# A nanobody against an SH3BGR-family protein, swap by swap

The starting design was a 118-residue nanobody modeled against SH3 domain-binding glutamic acid-rich-like protein 2-A, lying across a helix and the neighboring strands.

Target: MVIKVFLASSSSFVTIKKRQQEVLQFLEANRIEYEEVDITMLEEMRQWMYKNIPKDRLPGQGNPLPPQIFNDNAYCGDYESFFESKESNTVFLFLQLKARPAQKEL

Starting nanobody: EVQLVESGGGLVQPGGSLRLSCAASGFTFSRYSMSWVRQAPGKGLEWIGRISSIGVTFYNPSLKSLVTISRDNSKNTLYLQMNSLRAEDTATYYCARVYGGNMGMDYWGQGTTVTVSS

Here is the predicted structure of the unmutated complex.
Amino acid sequence: MVIKVFLASSSSFVTIKKRQQEVLQFLEANRIEYEEVDITMLEEMRQWMYKNIPKDRLPGQGNPLPPQIFNDNAYCGDYESFFESKESNTVFLFLQLKARPAQKEL
Amino acid sequence: EVQLVESGGGLVQPGGSLRLSCAASGFTFSRYSMSWVRQAPGKGLEWIGRISSIGVTFYNPSLKSLVTISRDNSKNTLYLQMNSLRAEDTATYYCARVYGGNMGMDYWGQGTTVTVSS
């Protein structure tokens, strides 16, 4: 099982850049392995992302915004749901992961 | 064929600065996380840091104040800026491609040697 973060490498929106950075920094701090999926230059992956977000989780207007978080092919959520999981201390459930013991760096 | 070629190594005096480059070819550079690793003579590999496809950096805490990793995706080039160099920074410096975001290093350059000596 691999966490996949769908992200935009050349977004002009500061908020999107900050949100993407926060997700990656959290995954690193918790030593969670992940894959980066750049949707800016990979139209196929952007369309896959759109198709694989459950319809009841899509925005009412426009396209879903990065970052979008999957565990393999299972949708976990967007930035707002990720943030809520951190606030409620349920982020490993949100990512569909078992808790990891602490490990030393490298 | 994936190729990574480091350059910019050489002799530098203590307290000096040096910028290493890693030229990438044979893959879509902008899609990959990239890493710098060094090996001092007679020692094991030491991870320096990683930079994500979107420019987010992660550093070995013991080296964080000494190094800066950057990338220029339009030039397919990874950089390592080193400042306030000490004799203990003498090593061969490698760049490596990271598969996934942080899941390991699958291709390595040949390395460039940095010697810090008076």

In the nanobody's CDR2 loop, Ile54, Val56 and Phe58 rested against the target helix, Arg50 paired with target Glu28, and Ser53 hydrogen-bonded to target Glu36. CDR3 ran beside target residues 32 to 34, while Arg31 in CDR1 touched target Leu42. Numbering runs sequentially along each chain, without an antibody scheme.

All structures and binding outcomes here were computed, and none was measured.

## Step 1: R31I+N102F

R31I+N102F was predicted to weaken binding sharply. Binder Arg31 had touched target Leu42, and Asn102 had hydrogen-bonded to the target backbone at Ile32 and Tyr34. No reliable pose emerged. A phenylalanine side chain cannot make such bonds, though either swap could have been responsible.

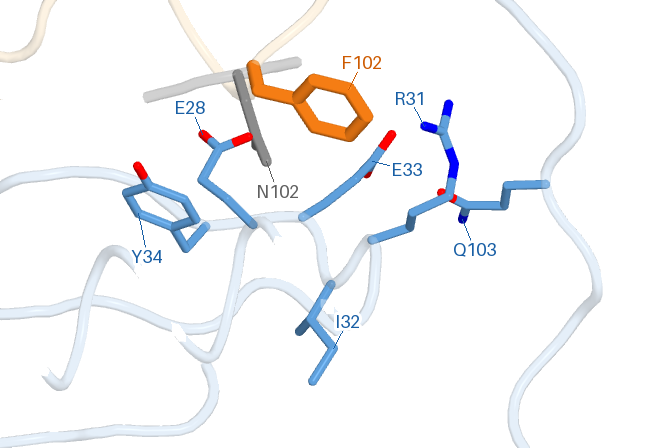
N102F near target Glu28, Ile32, Glu33 and Tyr34, with the old side chain gray, the new one orange and target residues blue. Dashes in these pictures mark polar contacts in a single prediction; only those that persist from model to model count as bonds in the text.

## Step 2: S53T+M103G

S53T+M103G appeared detrimental to predicted binding. Threonine added a methyl where the binder's serine had bonded to target Glu36, and glycine removed the side chain lying against target Glu33. The pose became uncertain, and the two effects could not be separated.

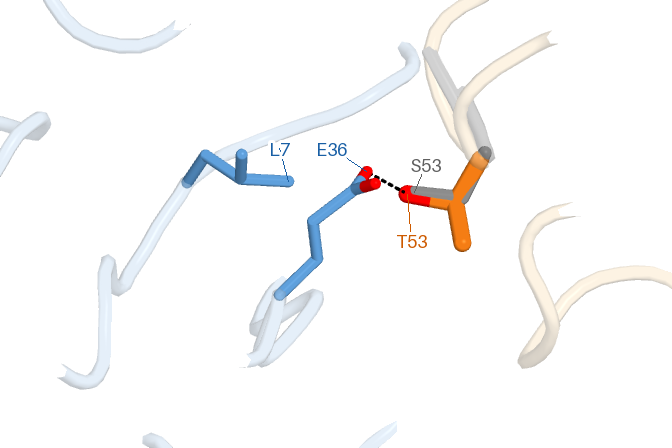
S53T beside target Leu7 and Glu36.

## Step 3: R50G+M103A

For R50G+M103A, computed binding showed a large loss against the current lead, still the starting design. Glycine erased the salt bridge to target Glu28, while alanine shortened the side chain touching target Glu33. Either might explain why the nanobody could not be placed reliably.

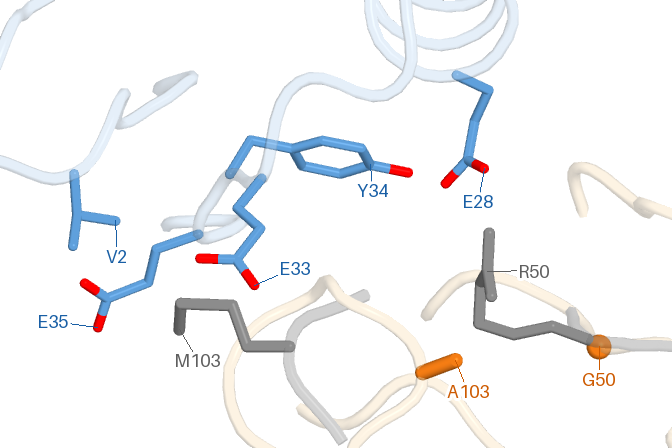
R50G+M103A laid onto the earlier pose, near target Glu28, Glu33 and Tyr34.

## Step 4: G101Y

Modeling suggested that G101Y loosened binding greatly. Binder Gly101 had shared a backbone hydrogen bond with target Tyr34, and the variant had no convincing pose. Perhaps the ring lacked room, or the loop needed a backbone shape that glycine adopts more easily.

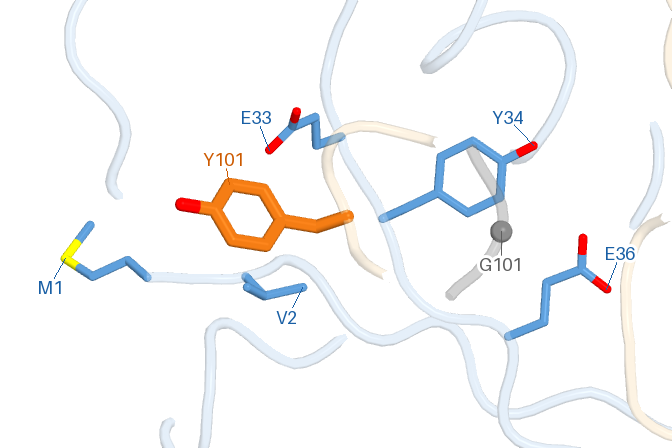
G101Y laid onto the earlier pose, near target Val2, Glu33, Tyr34 and Glu36.

## Step 5: F58K+G101R

The F58K+G101R variant had far lower predicted affinity than the current lead. Binder Phe58 had covered target Leu24, Gln25 and Glu28. Lysine replaced that flat surface with a flexible, charged chain, while arginine added bulk near target Tyr34. Despite nearby glutamates, the extra positive charge produced no dependable pose.

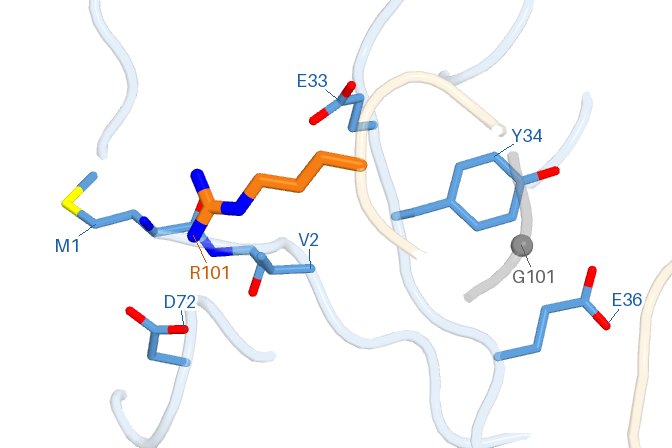
G101R laid onto the earlier pose, near target Glu33, Tyr34, Glu36 and Asp72.

## Step 6: R50N+I54T

R50N+I54T severely weakened predicted binding. Asparagine removed the charge facing target Glu28. Threonine put a smaller, more polar group where binder Ile54 had nestled among target Leu7, Ser9, Gln20 and Leu24. Both were plausible costs, but the new contacts could not be established.

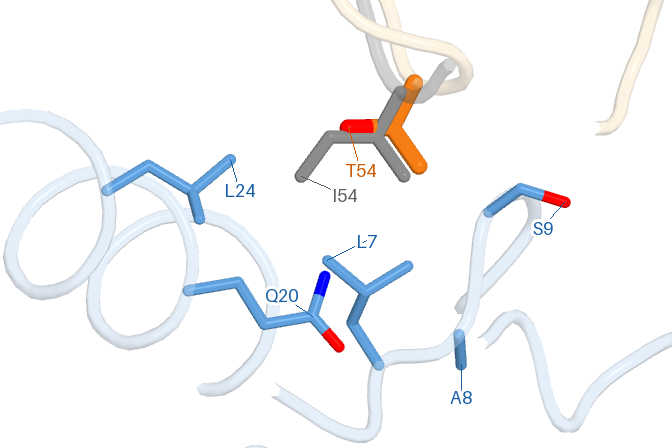
I54T laid onto the earlier pose, among target Leu7, Ser9, Gln20 and Leu24.

## Step 7: R50K+F58R

R50K+F58R appeared highly detrimental to modeled binding. Lysine kept a positive charge for target Glu28 but lacked arginine's reach and forked tip, and the other swap took the aromatic ring off the target helix. With no trustworthy pose, neither could be singled out.

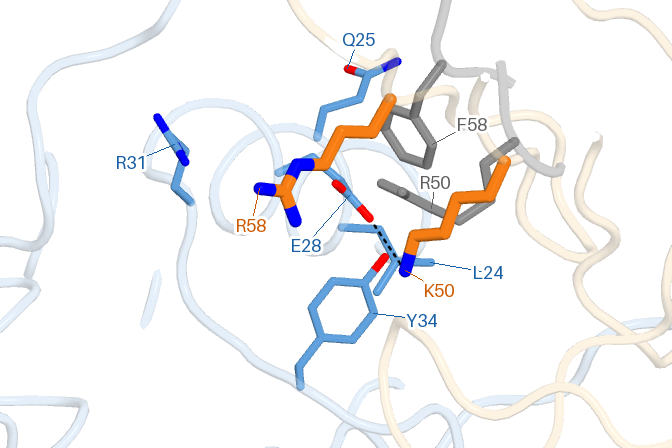
R50K+F58R near target Leu24, Gln25 and Glu28.

## Step 8: M103H

For M103H, the binding prediction was a loss relative to the current lead. Binder Met103 had leaned on target Glu33, whereas the histidine variant lacked a clear pose. That old contact did not explain the drop.

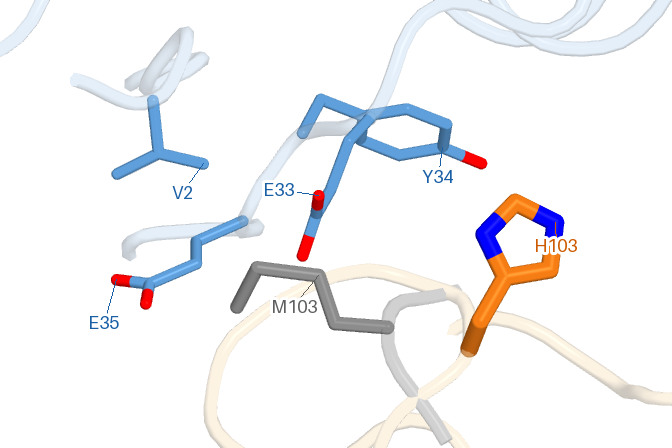
M103H near target Val2, Glu33, Tyr34 and Glu35.

## Step 9: S53Y+M103R

The model suggested that S53Y+M103R loosened binding. A bulky ring replaced the small serine bonded to target Glu36, and arginine replaced the methionine beside target Glu33. A new salt bridge was conceivable, but the placement was too uncertain to show one.

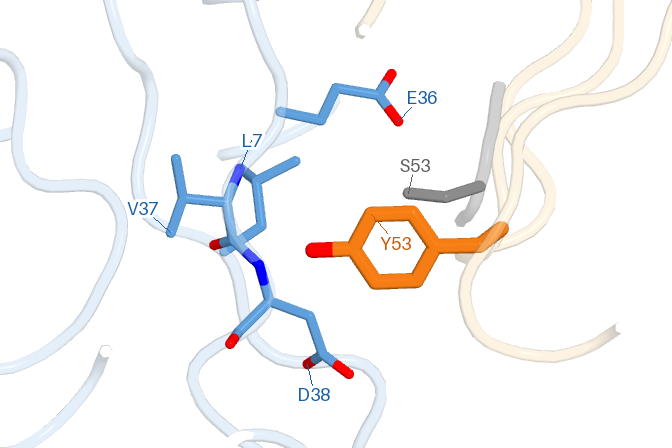
S53Y beside target Leu7, Glu36, Val37 and Asp38.

## Step 10: S53I

S53I had higher predicted affinity and became the current lead. Isoleucine gave up serine's side-chain hydrogen bond to target Glu36, kept the backbone one, and settled against target Leu7, Glu36 and Asp38. The added packing probably outweighed the lost polar contact.

CDR3 also adjusted: Gly101 lost its bond to target Tyr34, and Asn102 its bond to target Ile32.

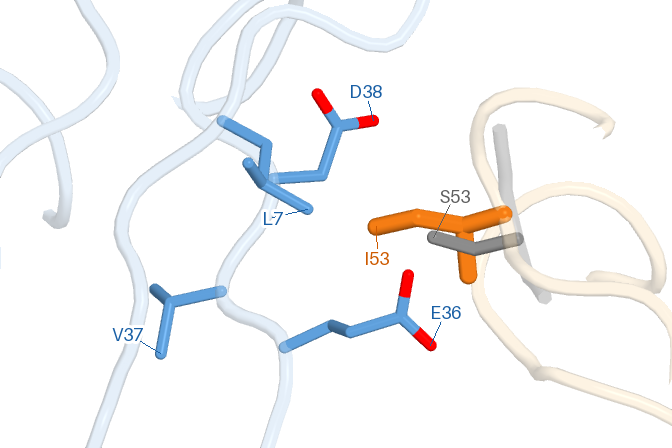
S53I beside target Leu7, Glu36, Val37 and Asp38.

## Step 11: F58R+N102Q

Added to S53I, F58R+N102Q was predicted to weaken binding greatly. In the current lead, binder Asn102 bonded to target Glu28 and the backbone of target Tyr34. Glutamine's extra carbon may have misaligned those bonds, but the binder also lost its Phe58 ring, and no reliable pose remained.

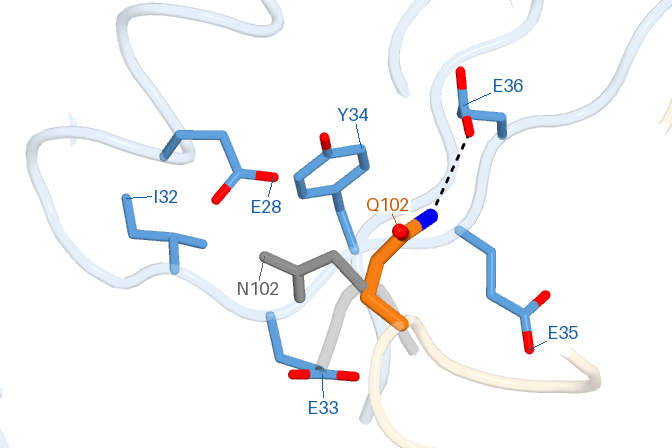
N102Q near target Glu28, Ile32, Glu33 and Tyr34.

## Step 12: S30G+S33G

S30G+S33G appeared beneficial to predicted binding, and both swaps joined S53I in the current lead. Binder Ser30 had made no lasting target contact, while Ser33 had bonded to target Glu36. Neither glycine held a contact.

In CDR3, Gly101 regained its bond to target Tyr34. Asn102 recovered its bond to target Ile32 and touched Glu33, but lost its backbone pairing with Tyr34. A more flexible CDR1 may have let the loops resettle, though neither swap was tested alone.

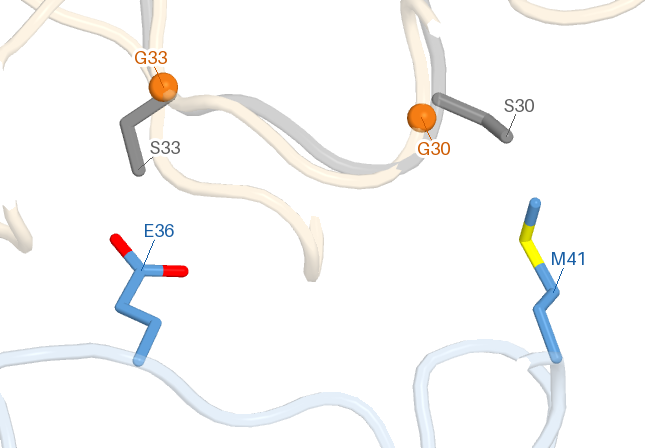
S30G+S33G with target Glu36 and Met41.

## Step 13: I53V

For I53V, computed binding fell far below that of the current lead. Valine still touched target Leu7, Glu36 and Asp38 and kept the backbone bond, while the CDR3 contact changes of step 12 reversed. Being one carbon smaller, it may have filled the site less well, but the contacts alone did not explain so large a loss.

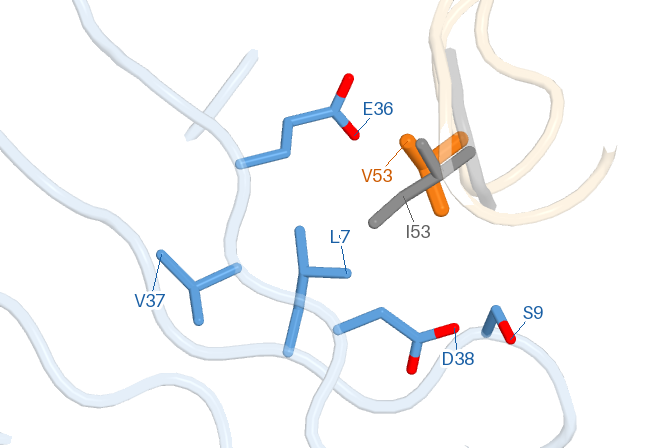
I53V among target Leu7, Ser9, Glu36 and Asp38.

## Step 14: R31L

The modeled complex suggested that R31L left binding about the same, so it was not kept. Leucine reached target Asp38, Met41 and Leu42, where arginine had touched only Leu42. CDR3 shifted as in step 13. Leucine suited this partly greasy patch chemically, yet the broader contact brought no net gain.

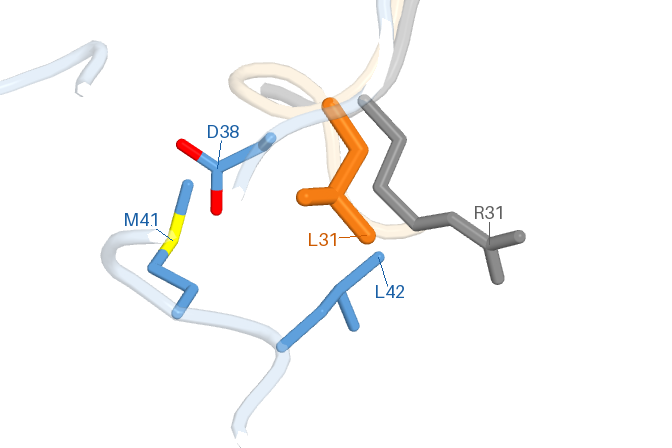
R31L beside target Asp38, Met41 and Leu42.

## Step 15: R31L+I53N

R31L+I53N had much lower predicted affinity than the current lead. Binder Leu31 made the same contacts as in step 14, but Asn53 merely touched target Glu36, losing the backbone bond and the packing against target Leu7 and Asp38. Since R31L alone was neutral, the loss pointed to I53N, probably a poor polar substitute for isoleucine's hydrocarbon surface.

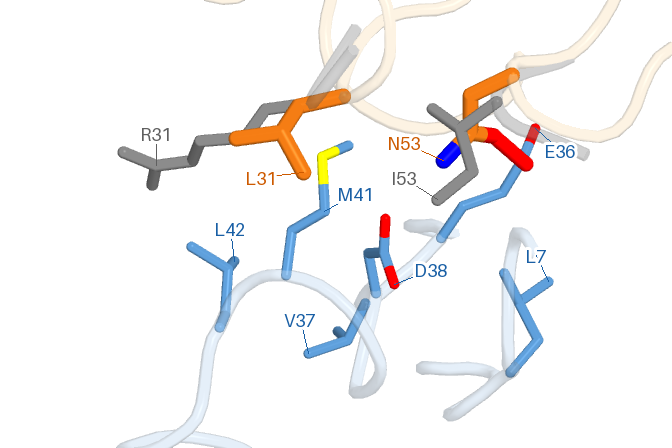
R31L+I53N with target Leu7, Glu36, Asp38, Met41 and Leu42.

## Step 16: R50Y+N102W

R50Y+N102W drastically weakened computed binding. Both original residues had engaged target Glu28, and binder Asn102 had also bonded to the target backbone at Ile32 and Tyr34. Large aromatics were unlikely to reproduce that polar network, and the variant found no convincing pose.

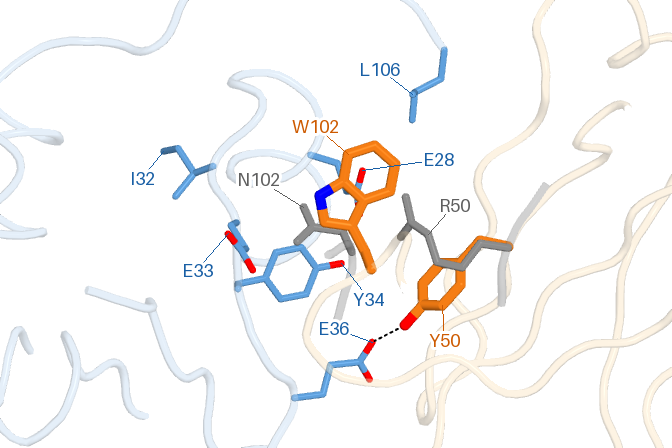
R50Y+N102W near target Glu28, Ile32, Glu33 and Tyr34.

## Step 17: R31L+M103W

R31L+M103W appeared beneficial to predicted binding, and both swaps were kept. Binder Leu31 again met target Asp38, Met41 and Leu42, with the same CDR3 shift as in step 14. Met103 had touched target Val2 and Glu33, whereas Trp103 made no persistent target contact. Comparison with R31L alone credited tryptophan, at least alongside Leu31, but the contacts did not reveal why it helped.

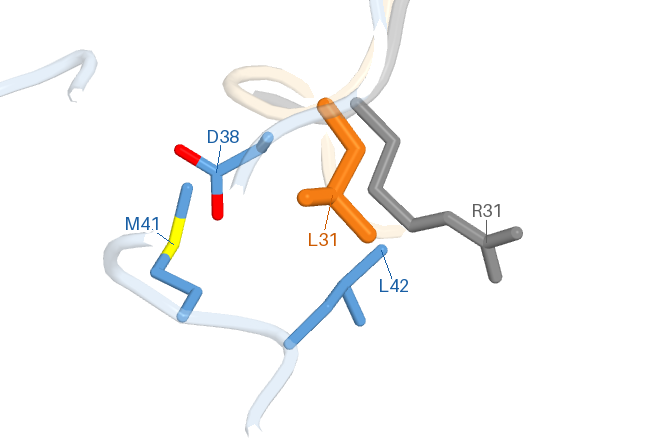
R31L against target Asp38, Met41 and Leu42.

## The best design: S30G+R31L+S33G+S53I+M103W

The step 17 variant ranked highest, with far better predicted binding than the start.

Its sequence: EVQLVESGGGLVQPGGSLRLSCAASGFTFGLYGMSWVRQAPGKGLEWIGRISIIGVTFYNPSLKSLVTISRDNSKNTLYLQMNSLRAEDTATYYCARVYGGNWGMDYWGQGTTVTVSS

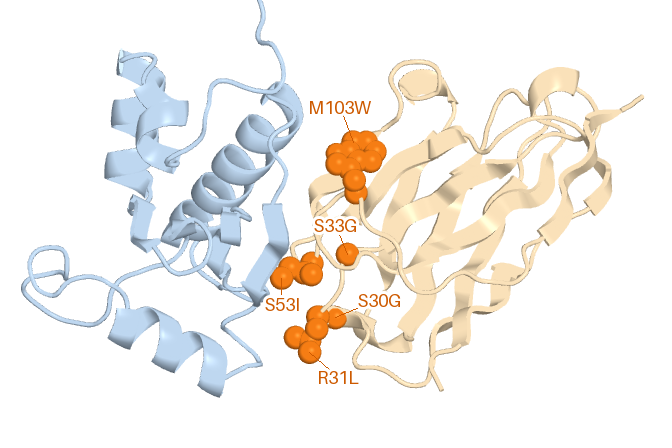
The whole final complex, with the target pale blue, the binder pale orange and side chains that differ from the start as orange spheres.

## What this target wants

The predictions favored a hydrophobic CDR2 surface: Ile53 against target Leu7, Glu36 and Asp38, Ile54 between target Leu7 and Leu24, and Val56 and Phe58 along the helix. The evidence was clearest at binder position 53, where isoleucine beat serine, valine and asparagine.

Around that surface, they favored Arg50 for the salt bridge to target Glu28, a compact Asn102 bonding to target Glu28 and Tyr34, and glycine at binder position 101. Glycines at 30 and 33 helped as a pair, and Leu31 was neutral until joined by Trp103.

The changes to avoid were bulk at binder positions 101 and 102, positive charge at 58, a smaller polar residue at 54, histidine at 103 and replacement of Arg50. Positions 50, 54, 58 and 102 changed only in double swaps, so their individual importance remained an inference, and Val56 was never varied.